# Minibinder substitutions against phosphoenolpyruvate--glycerone phosphotransferase

The target was phosphoenolpyruvate--glycerone phosphotransferase from the Terrabacteria group.

Target sequence: MIGLAIISHSEKLAEGAAELTREMAQDVPVSFAGGTVDGRLGSSLEKIICAIESVYSDDGVIILFDLGSSVMTAEVAIENMEEYKRSKIHIVDAPLVEGAIVAAIEISSGKSIQEVLDTLKAYKLNKY

Starting binder sequence: RLPYTFDELKDFYEENLGDSDSLLAYELKSILEDVEASKDDPKMNMMYMQLAVRDVEEYKKGRL

Predicted starting complex, target first:
Amino acid sequence: MIGLAIISHSEKLAEGAAELTREMAQDVPVSFAGGTVDGRLGSSLEKIICAIESVYSDDGVIILFDLGSSVMTAEVAIENMEEYKRSKIHIVDAPLVEGAIVAAIEISSGKSIQEVLDTLKAYKLNKY
Amino acid sequence: RLPYTFDELKDFYEENLGDSDSLLAYELKSILEDVEASKDDPKMNMMYMQLAVRDVEEYKKGRL
């Protein structure tokens, strides 16, 4: 099953978005990462790696993020993963909350990774 | 092989962002702290170094 990883500079924001998304599609693997290791605003490579790997499968992972600077952290995390995983992990420029909910519903209905990615293109924000 | 050493990244931060309240200043400071904290974990240390380098490069390109 395709997994969702919700990445934010705020742990509370990432957790809240994941909570809403899980309520809408309880069968979909959803993870989150936000804040620094010690709980301040910012990013943690360790949290982001753990969030991605916790939902990873051969069906792939969709990553949603709050701000353009979060994407750089996710990119470094992906670049340091095993080669066979990198092509299955997709960072998507869609609204964090609406994009996560739409993606989760589509995954739960059995859509392919490409079908979900195509749907999310309609929500693109150019955050980066 | 990274284009900057840790000392060069610290100097960049202090010279360009040390008095800033920007998100970039906050993030780069936090990343540099993580580089120091991960000195005994070479894999994580390299990843934090890669991230710090990327932040500095994006700032120099006017993207952040």

All structures and binding changes described here were computed, not measured.

## Helices 2 and 3 along target L41, L45 and M72

The first variant was Y26Q/M44L. Binder Y26 lay against target L41 and hydrogen-bonded to its backbone, while M44 rested on target E46 and I49. The predicted complex was about as tight as that of the starting design, which remained the reference, meaning the best design so far. The variant could not be placed reliably on the target, so contacts offered no explanation.

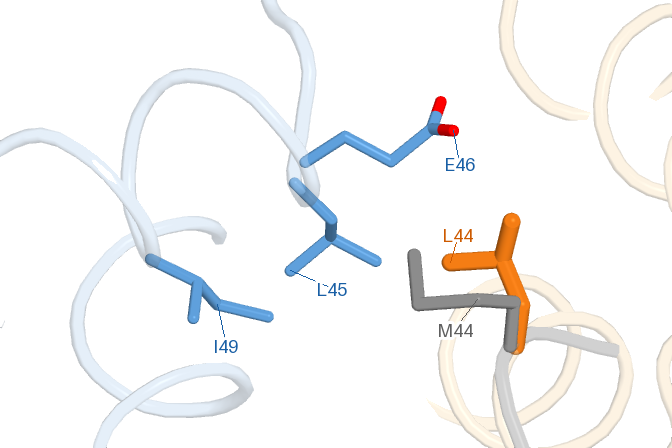
M44L near target L45, E46 and I49, with the old side chain gray, the new one orange and target residues blue. Only one of the repeated predictions is pictured each time, with dashes for its possible hydrogen bonds; the text goes by what most predictions agree on, which may be fewer bonds.

Y48N/E58Q changed helix 3, where Y48 had leaned on target L45 and E58 on target M72. According to the model, the pair probably left the binder binding more tightly, and the variant became the reference. Both new residues only grazed those partners, and binder D55 settled against M72. Binder M47 and L51 lost their packing with L45, and R54 its salt bridge to target E75, so the contacts did not readily explain the gain.

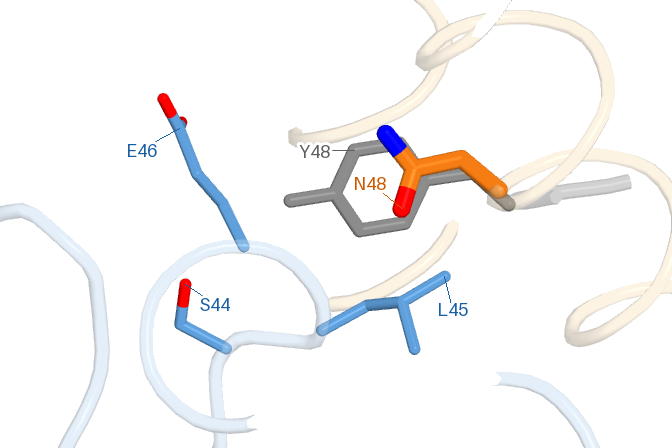
Y48N beside target S44, L45 and E46.

L24P/D55F replaced a helix 2 leucine with no steady target contact and the aspartate lying on target M72. Our calculations indicated that this strongly favored complex formation, and both substitutions were carried forward. P24 stayed off the target, while F55 packed against M72. Binder L64 also met M72, and R54 regained target E75. An aromatic ring plausibly suited the nonpolar methionine better than a carboxylate did, though the proline may have contributed.

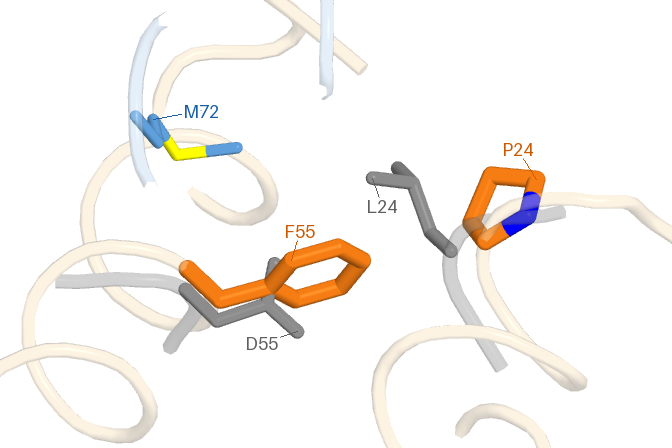
D55F and L24P, shown with target M72.

M47V/L51F altered the middle of helix 3, where M47 touched target I49 and N80, and L51 sat among target M72, T73 and V76. If these were introduced, the model predicted, binding would weaken greatly. No reliable bound arrangement emerged. Valine may have been too short, or phenylalanine too bulky for the space the leucine filled.

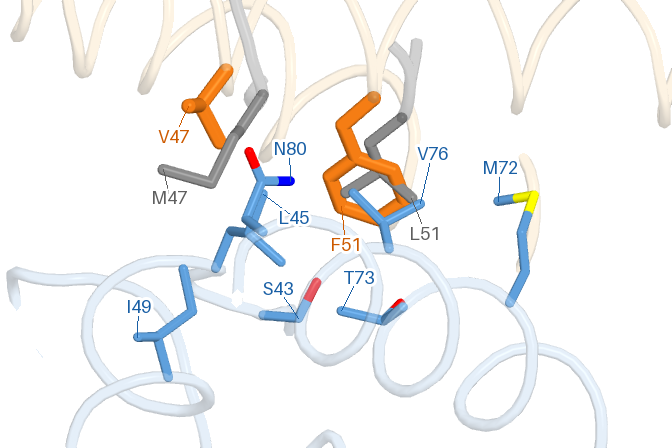
L51F and M47V among target L45, I49, M72, T73, V76 and N80.

Before D34N/N48L/Q50M, binder D34 skimmed target V37, S43, S44 and L45, N48 brushed L45, and Q50 hydrogen-bonded to target N80. In summary, predicted binding went sharply downward. N34 had no steady partner, binder L48 and M47 packed against L45, and M50 only grazed target E79. The added nonpolar contact apparently could not offset the losses, which included the hydrogen bond to N80.

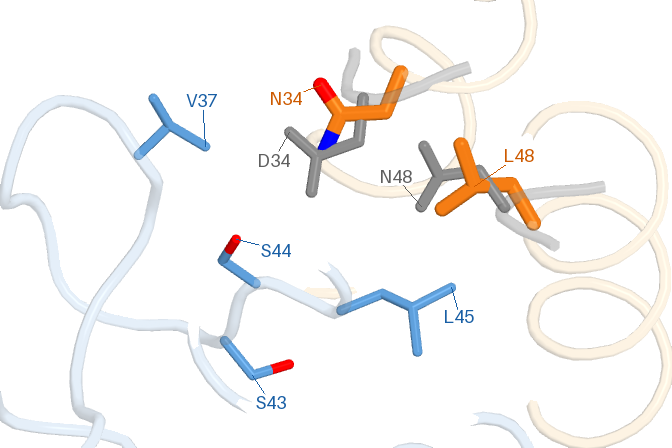
D34N and N48L near target V37, S43, S44 and L45.

## The H9 and S69 loops and the target helix from M72 to N80

E27Q/M47H/R54F spanned both helices. E27 had hydrogen-bonded to target H9 and S69, and M47 had touched target I49 and N80. R54 had lain across target M72 and V76 while forming salt bridges with E75 and E79. The computed verdict was greatly reduced binding, and the binder's placement became uncertain. Phenylalanine could not pair with the glutamates as arginine had, which was one possible cause among the three changes.

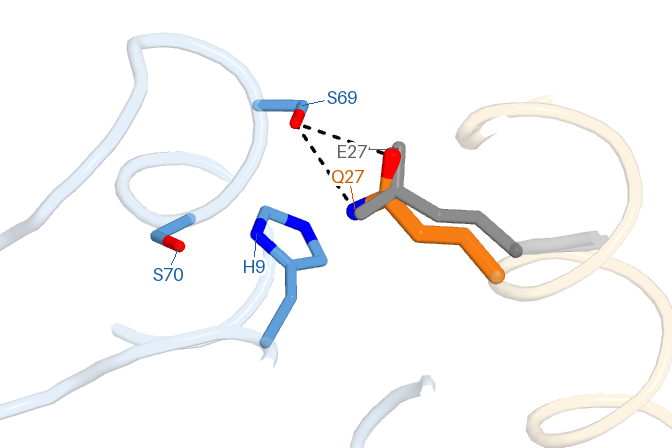
E27Q beside target H9, S69 and S70.

L51I/L64R replaced the leucine among target M72, T73 and V76 and the terminal leucine on target S69 and M72. The modelled complex was likely looser than with the reference. I51 kept T73 and V76 but traded M72 for target L45, and R64 found no lasting partner. Binder M47 shifted from target I49 to L45 and V76. Both substitutions withdrew nonpolar cover from M72, which may account for the decline.

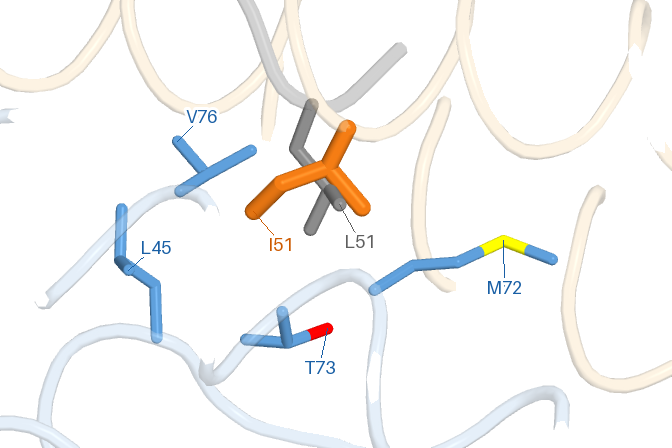
L51I among target L45, M72, T73 and V76.

N48Y/L51S restored tyrosine where N48 brushed target L45, and put serine in place of the leucine on target M72, T73 and V76. By the calculation, this probably left the binder binding far less tightly. The complex could not be modelled with confidence. Since the starting design had accommodated Y48, the likelier cause was a small polar serine facing a largely nonpolar patch.

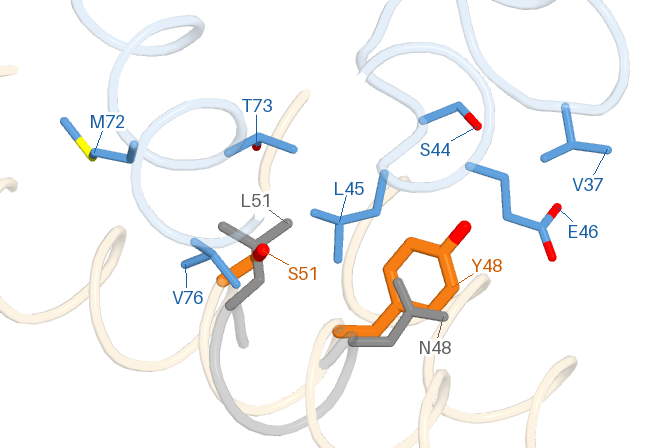
L51S and N48Y with target residues including L45, M72, T73 and V76.

M47D/F55I exchanged the methionine on target I49 and N80 and the ring on target M72. Our calculations indicated that the pair strongly disfavored complex formation. D47 hydrogen-bonded to N80 but left I49, binder Q50 lost its own bond to N80, and I55 scarcely reached M72. Lost nonpolar packing probably outweighed new contacts from binder Y26 and E27 to target L41 and S43.

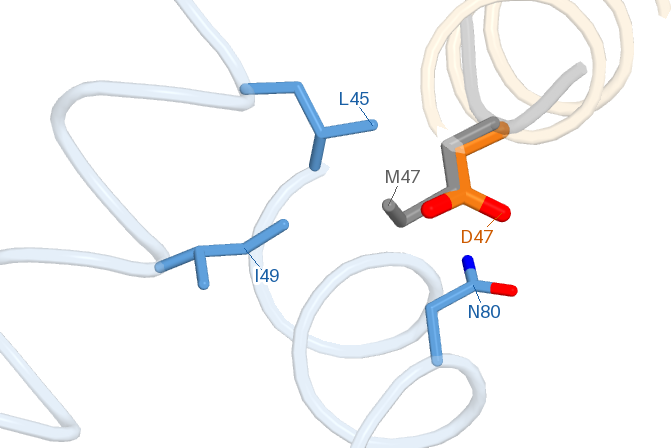
M47D near target L45, I49 and N80.

D34L/Q50T/L51I changed the aspartate skimming target V37 and S43 to L45, the glutamine bonded to target N80, and the leucine on target M72, T73 and V76. With these introduced, binding was expected to weaken greatly. L34 grazed S43, T50 rested on V76 without the N80 bond, and I51 again moved from M72 to L45. Binder F55 lost M72 as well, and M47 lost target I49. Similar shifts in both L51I variants suggested that isoleucine's branching near the backbone fitted this site poorly.

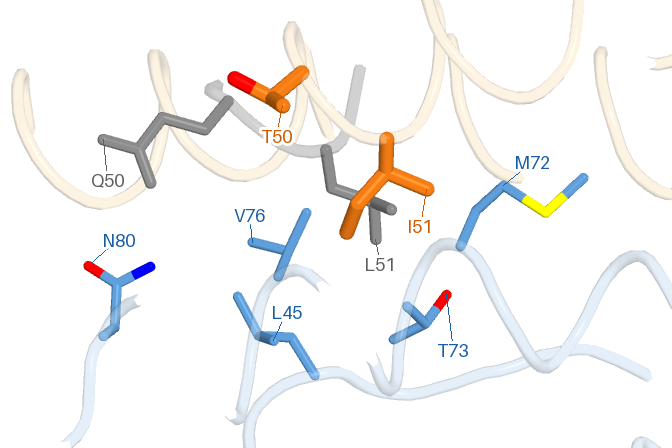
L51I and Q50T among target L45, M72, T73, V76 and N80.

## Helix 2 and the target loop from T36 to S43

In the reference for Y26R/S30A/M46N, binder Y26 and M46 had no steady target contact, and S30 hydrogen-bonded to the backbone of target S43. The direction of predicted binding was upward, and this variant became the reference. R26 lightly touched target L41, A30 brushed target T36, and N46 stayed clear of the target. The contacts did not explain the gain, which came despite a lost hydrogen bond.

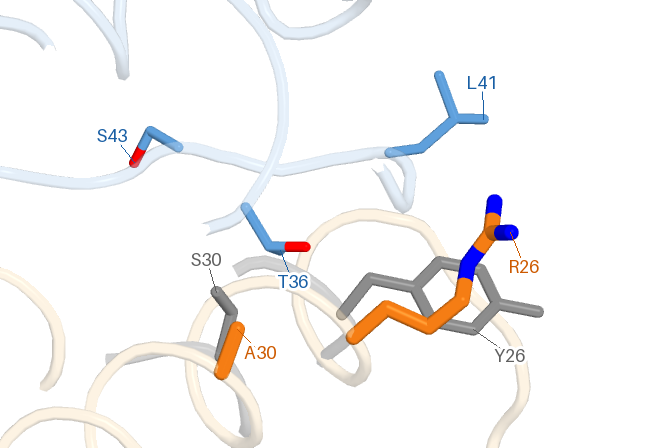
S30A and Y26R near target T36, L41 and S43.

A30R/E33D enlarged the residue beside target T36 and shortened the one salt-bridged to target R40. The model's verdict was reduced binding. R30 packed against T36 and bonded to the backbone of target S43, but D33 lost R40. Binder E27 also lost its bond to target S69, and R54 its packing with target V76. Aspartate kept the charge but probably lacked the reach of glutamate.

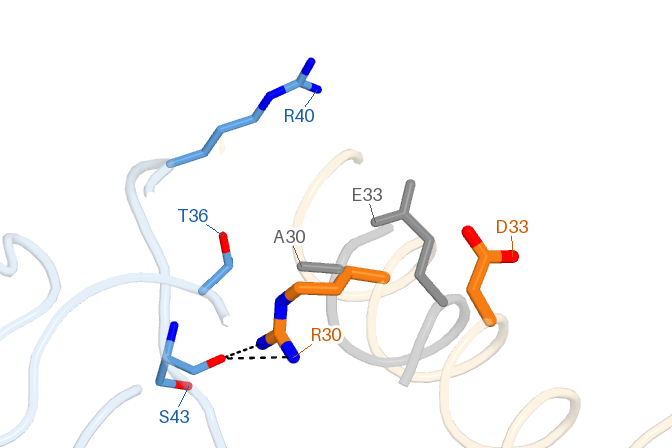
A30R and E33D beside target T36, R40 and S43.

## The start of helix 3 against target I49 and N80

Before R26Y/M44I/Q50H, binder R26 grazed target L41, M44 spanned target L45, E46 and I49, and Q50 bonded to target N80. The predicted complex was much looser than with the reference. I44 retained only E46, and neither Y26 nor H50 held a steady contact. The shorter reach at position 44 and the missing N80 bond were both plausible causes.

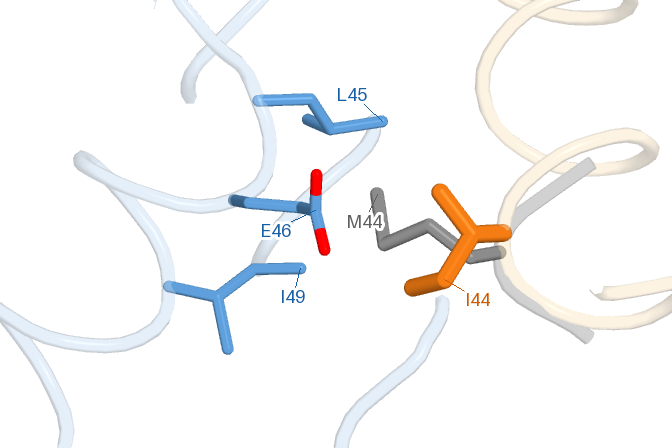
M44I against target L45, E46 and I49.

K43Q/M47H replaced a lysine that just reached target N80 and the methionine on target I49 and N80. In the model, the pair probably left the binder holding the target far less tightly. Q43 had no steady contact, and H47, like D47 earlier, hydrogen-bonded to N80 while giving up I49. Packing of binder E27 with target H9, and of M44 with target L45, also disappeared. A polar bond at position 47 seemed a poor exchange for methionine's nonpolar contact.

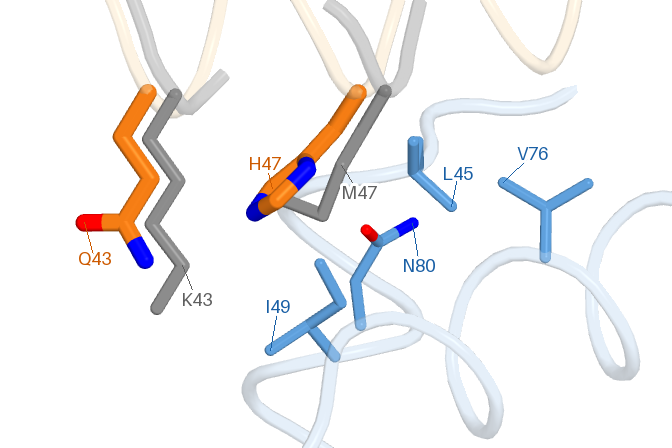
M47H and K43Q near target L45, I49, V76 and N80.

A30L/K43T/Q50L changed the alanine brushing target T36, the lysine brushing target N80, and the glutamine hydrogen-bonded to N80. Our calculations indicated that it strongly disfavored complex formation. L30 packed against T36, T43 still grazed N80, and L50 turned to target V76, while binder R54 lost its salt bridge to target E75. Extra nonpolar packing again appeared unable to replace specific polar pairings.

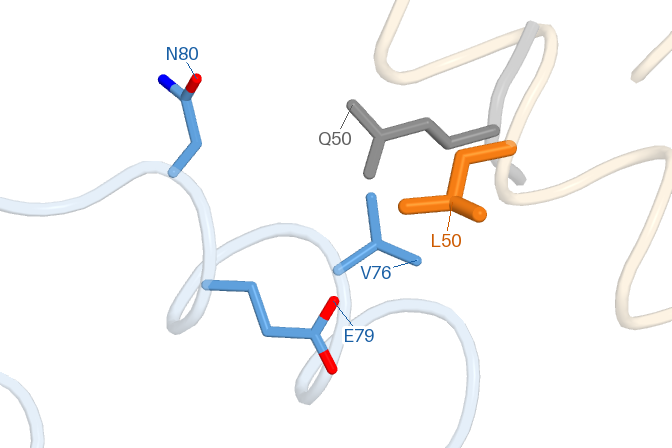
Q50L beside target V76, E79 and N80.

E27T/M47W/Q50L removed the glutamate bonded to target H9 and S69, the methionine on target I49 and N80, and the glutamine bonded to N80. If these were introduced, binding was predicted to fall steeply. The model found no dependable placement for the binder. Threonine's short reach, tryptophan's bulk and leucine's lack of a hydrogen-bonding side chain could each have contributed.

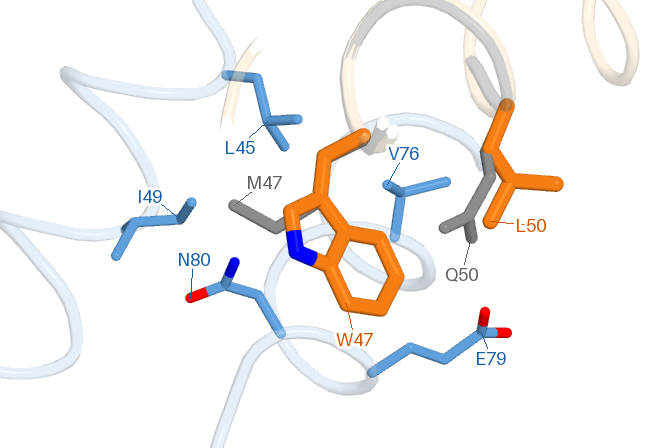
M47W and Q50L among target L45, I49, V76, E79 and N80.

## Target M72 and the loops bearing R40 and H9

A30N/L51D/R54H altered the alanine near target T36, the leucine on target M72, T73 and V76, and the arginine that crossed M72 and V76 to pair with target E75 and E79. In short, predicted binding moved far downward. The bound structure was too uncertain to assign contacts. Burying a carboxylate near the target's glutamates, while removing the arginine that balanced them, was probably costly.

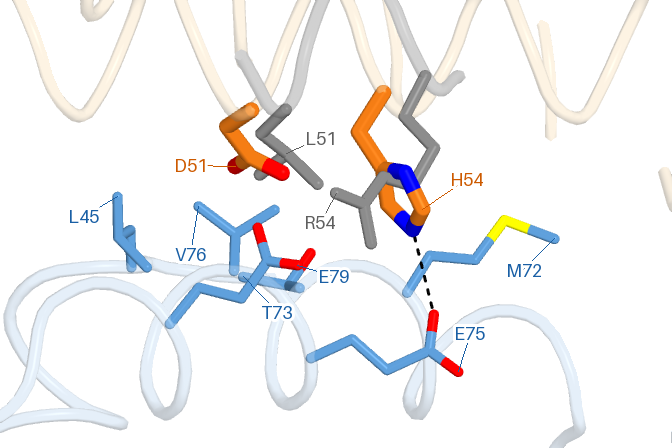
R54H and L51D near target L45, M72, T73, E75, V76 and E79.

E33K/M44Q/F55M replaced the salt-bridge partner of target R40, the methionine over target L45, E46 and I49, and the ring on target M72. The computed verdict was heavily reduced binding. K33 and Q44 held no steady contacts, M55 only skimmed M72, and binder E27 lost its packing with target H9 and its bond to S69. Lysine may have been repelled by R40, compounding the loss of packing along helix 3.

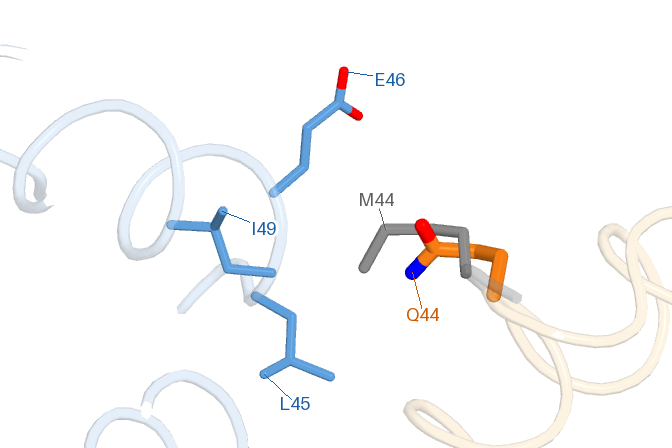
M44Q beside target L45, E46 and I49.

L23M/R26Y changed a leucine resting on target H9 and the arginine grazing target L41. The modelled complex was likely about as tight as with the reference, which was retained. Neither M23 nor Y26 kept a steady contact, suggesting that the old contacts contributed little, unless the two effects cancelled.

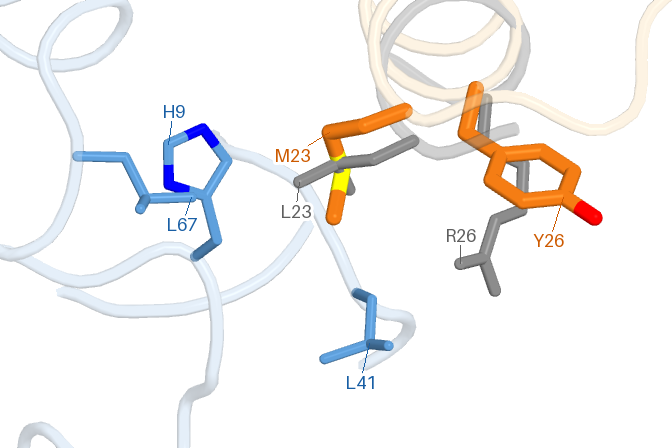
L23M and R26Y near target H9, L41 and L67.

## The whole interface

The best design carried L24P/Y26R/S30A/M46N/Y48N/D55F/E58Q. It was predicted to bind far better than the starting design, and its interface was modelled with confidence.

Final binder sequence: RLPYTFDELKDFYEENLGDSDSLPARELKAILEDVEASKDDPKMNNMNMQLAVRFVEQYKKGRL

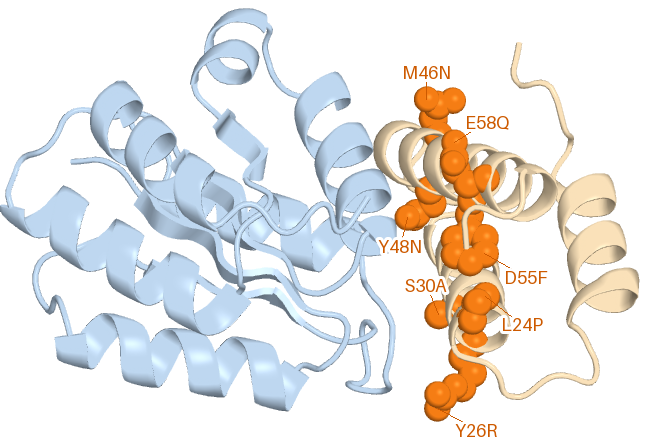
The final complex, with the target pale blue, the binder pale orange and side chains that differ from the start as orange spheres.

Because substitutions always came in groups, preferences at single positions were inferences. On binder helix 3, the predictions favored long, flexible nonpolar side chains at M44 and M47 around target I49, leucine at 51 against target M72, T73 and V76, and an aromatic ring at 55 on M72, which binder Q58 and L64 also covered. Around that core they favored polar residues with sufficient reach: Q50 for target N80, R54 for target E75 and E79, and, on helix 2, E27 for target H9 and S69 and E33 for target R40. Binder positions 23 and 26 appeared more tolerant.

The predictions disfavored variants that made binder positions 44, 47 or 51 polar, reshaped M47 or L51, uncovered target M72, enlarged binder A30, or shortened E33 or reversed its charge. Every variant that replaced binder Q50 was predicted to bind far worse, even when it gained nonpolar contacts.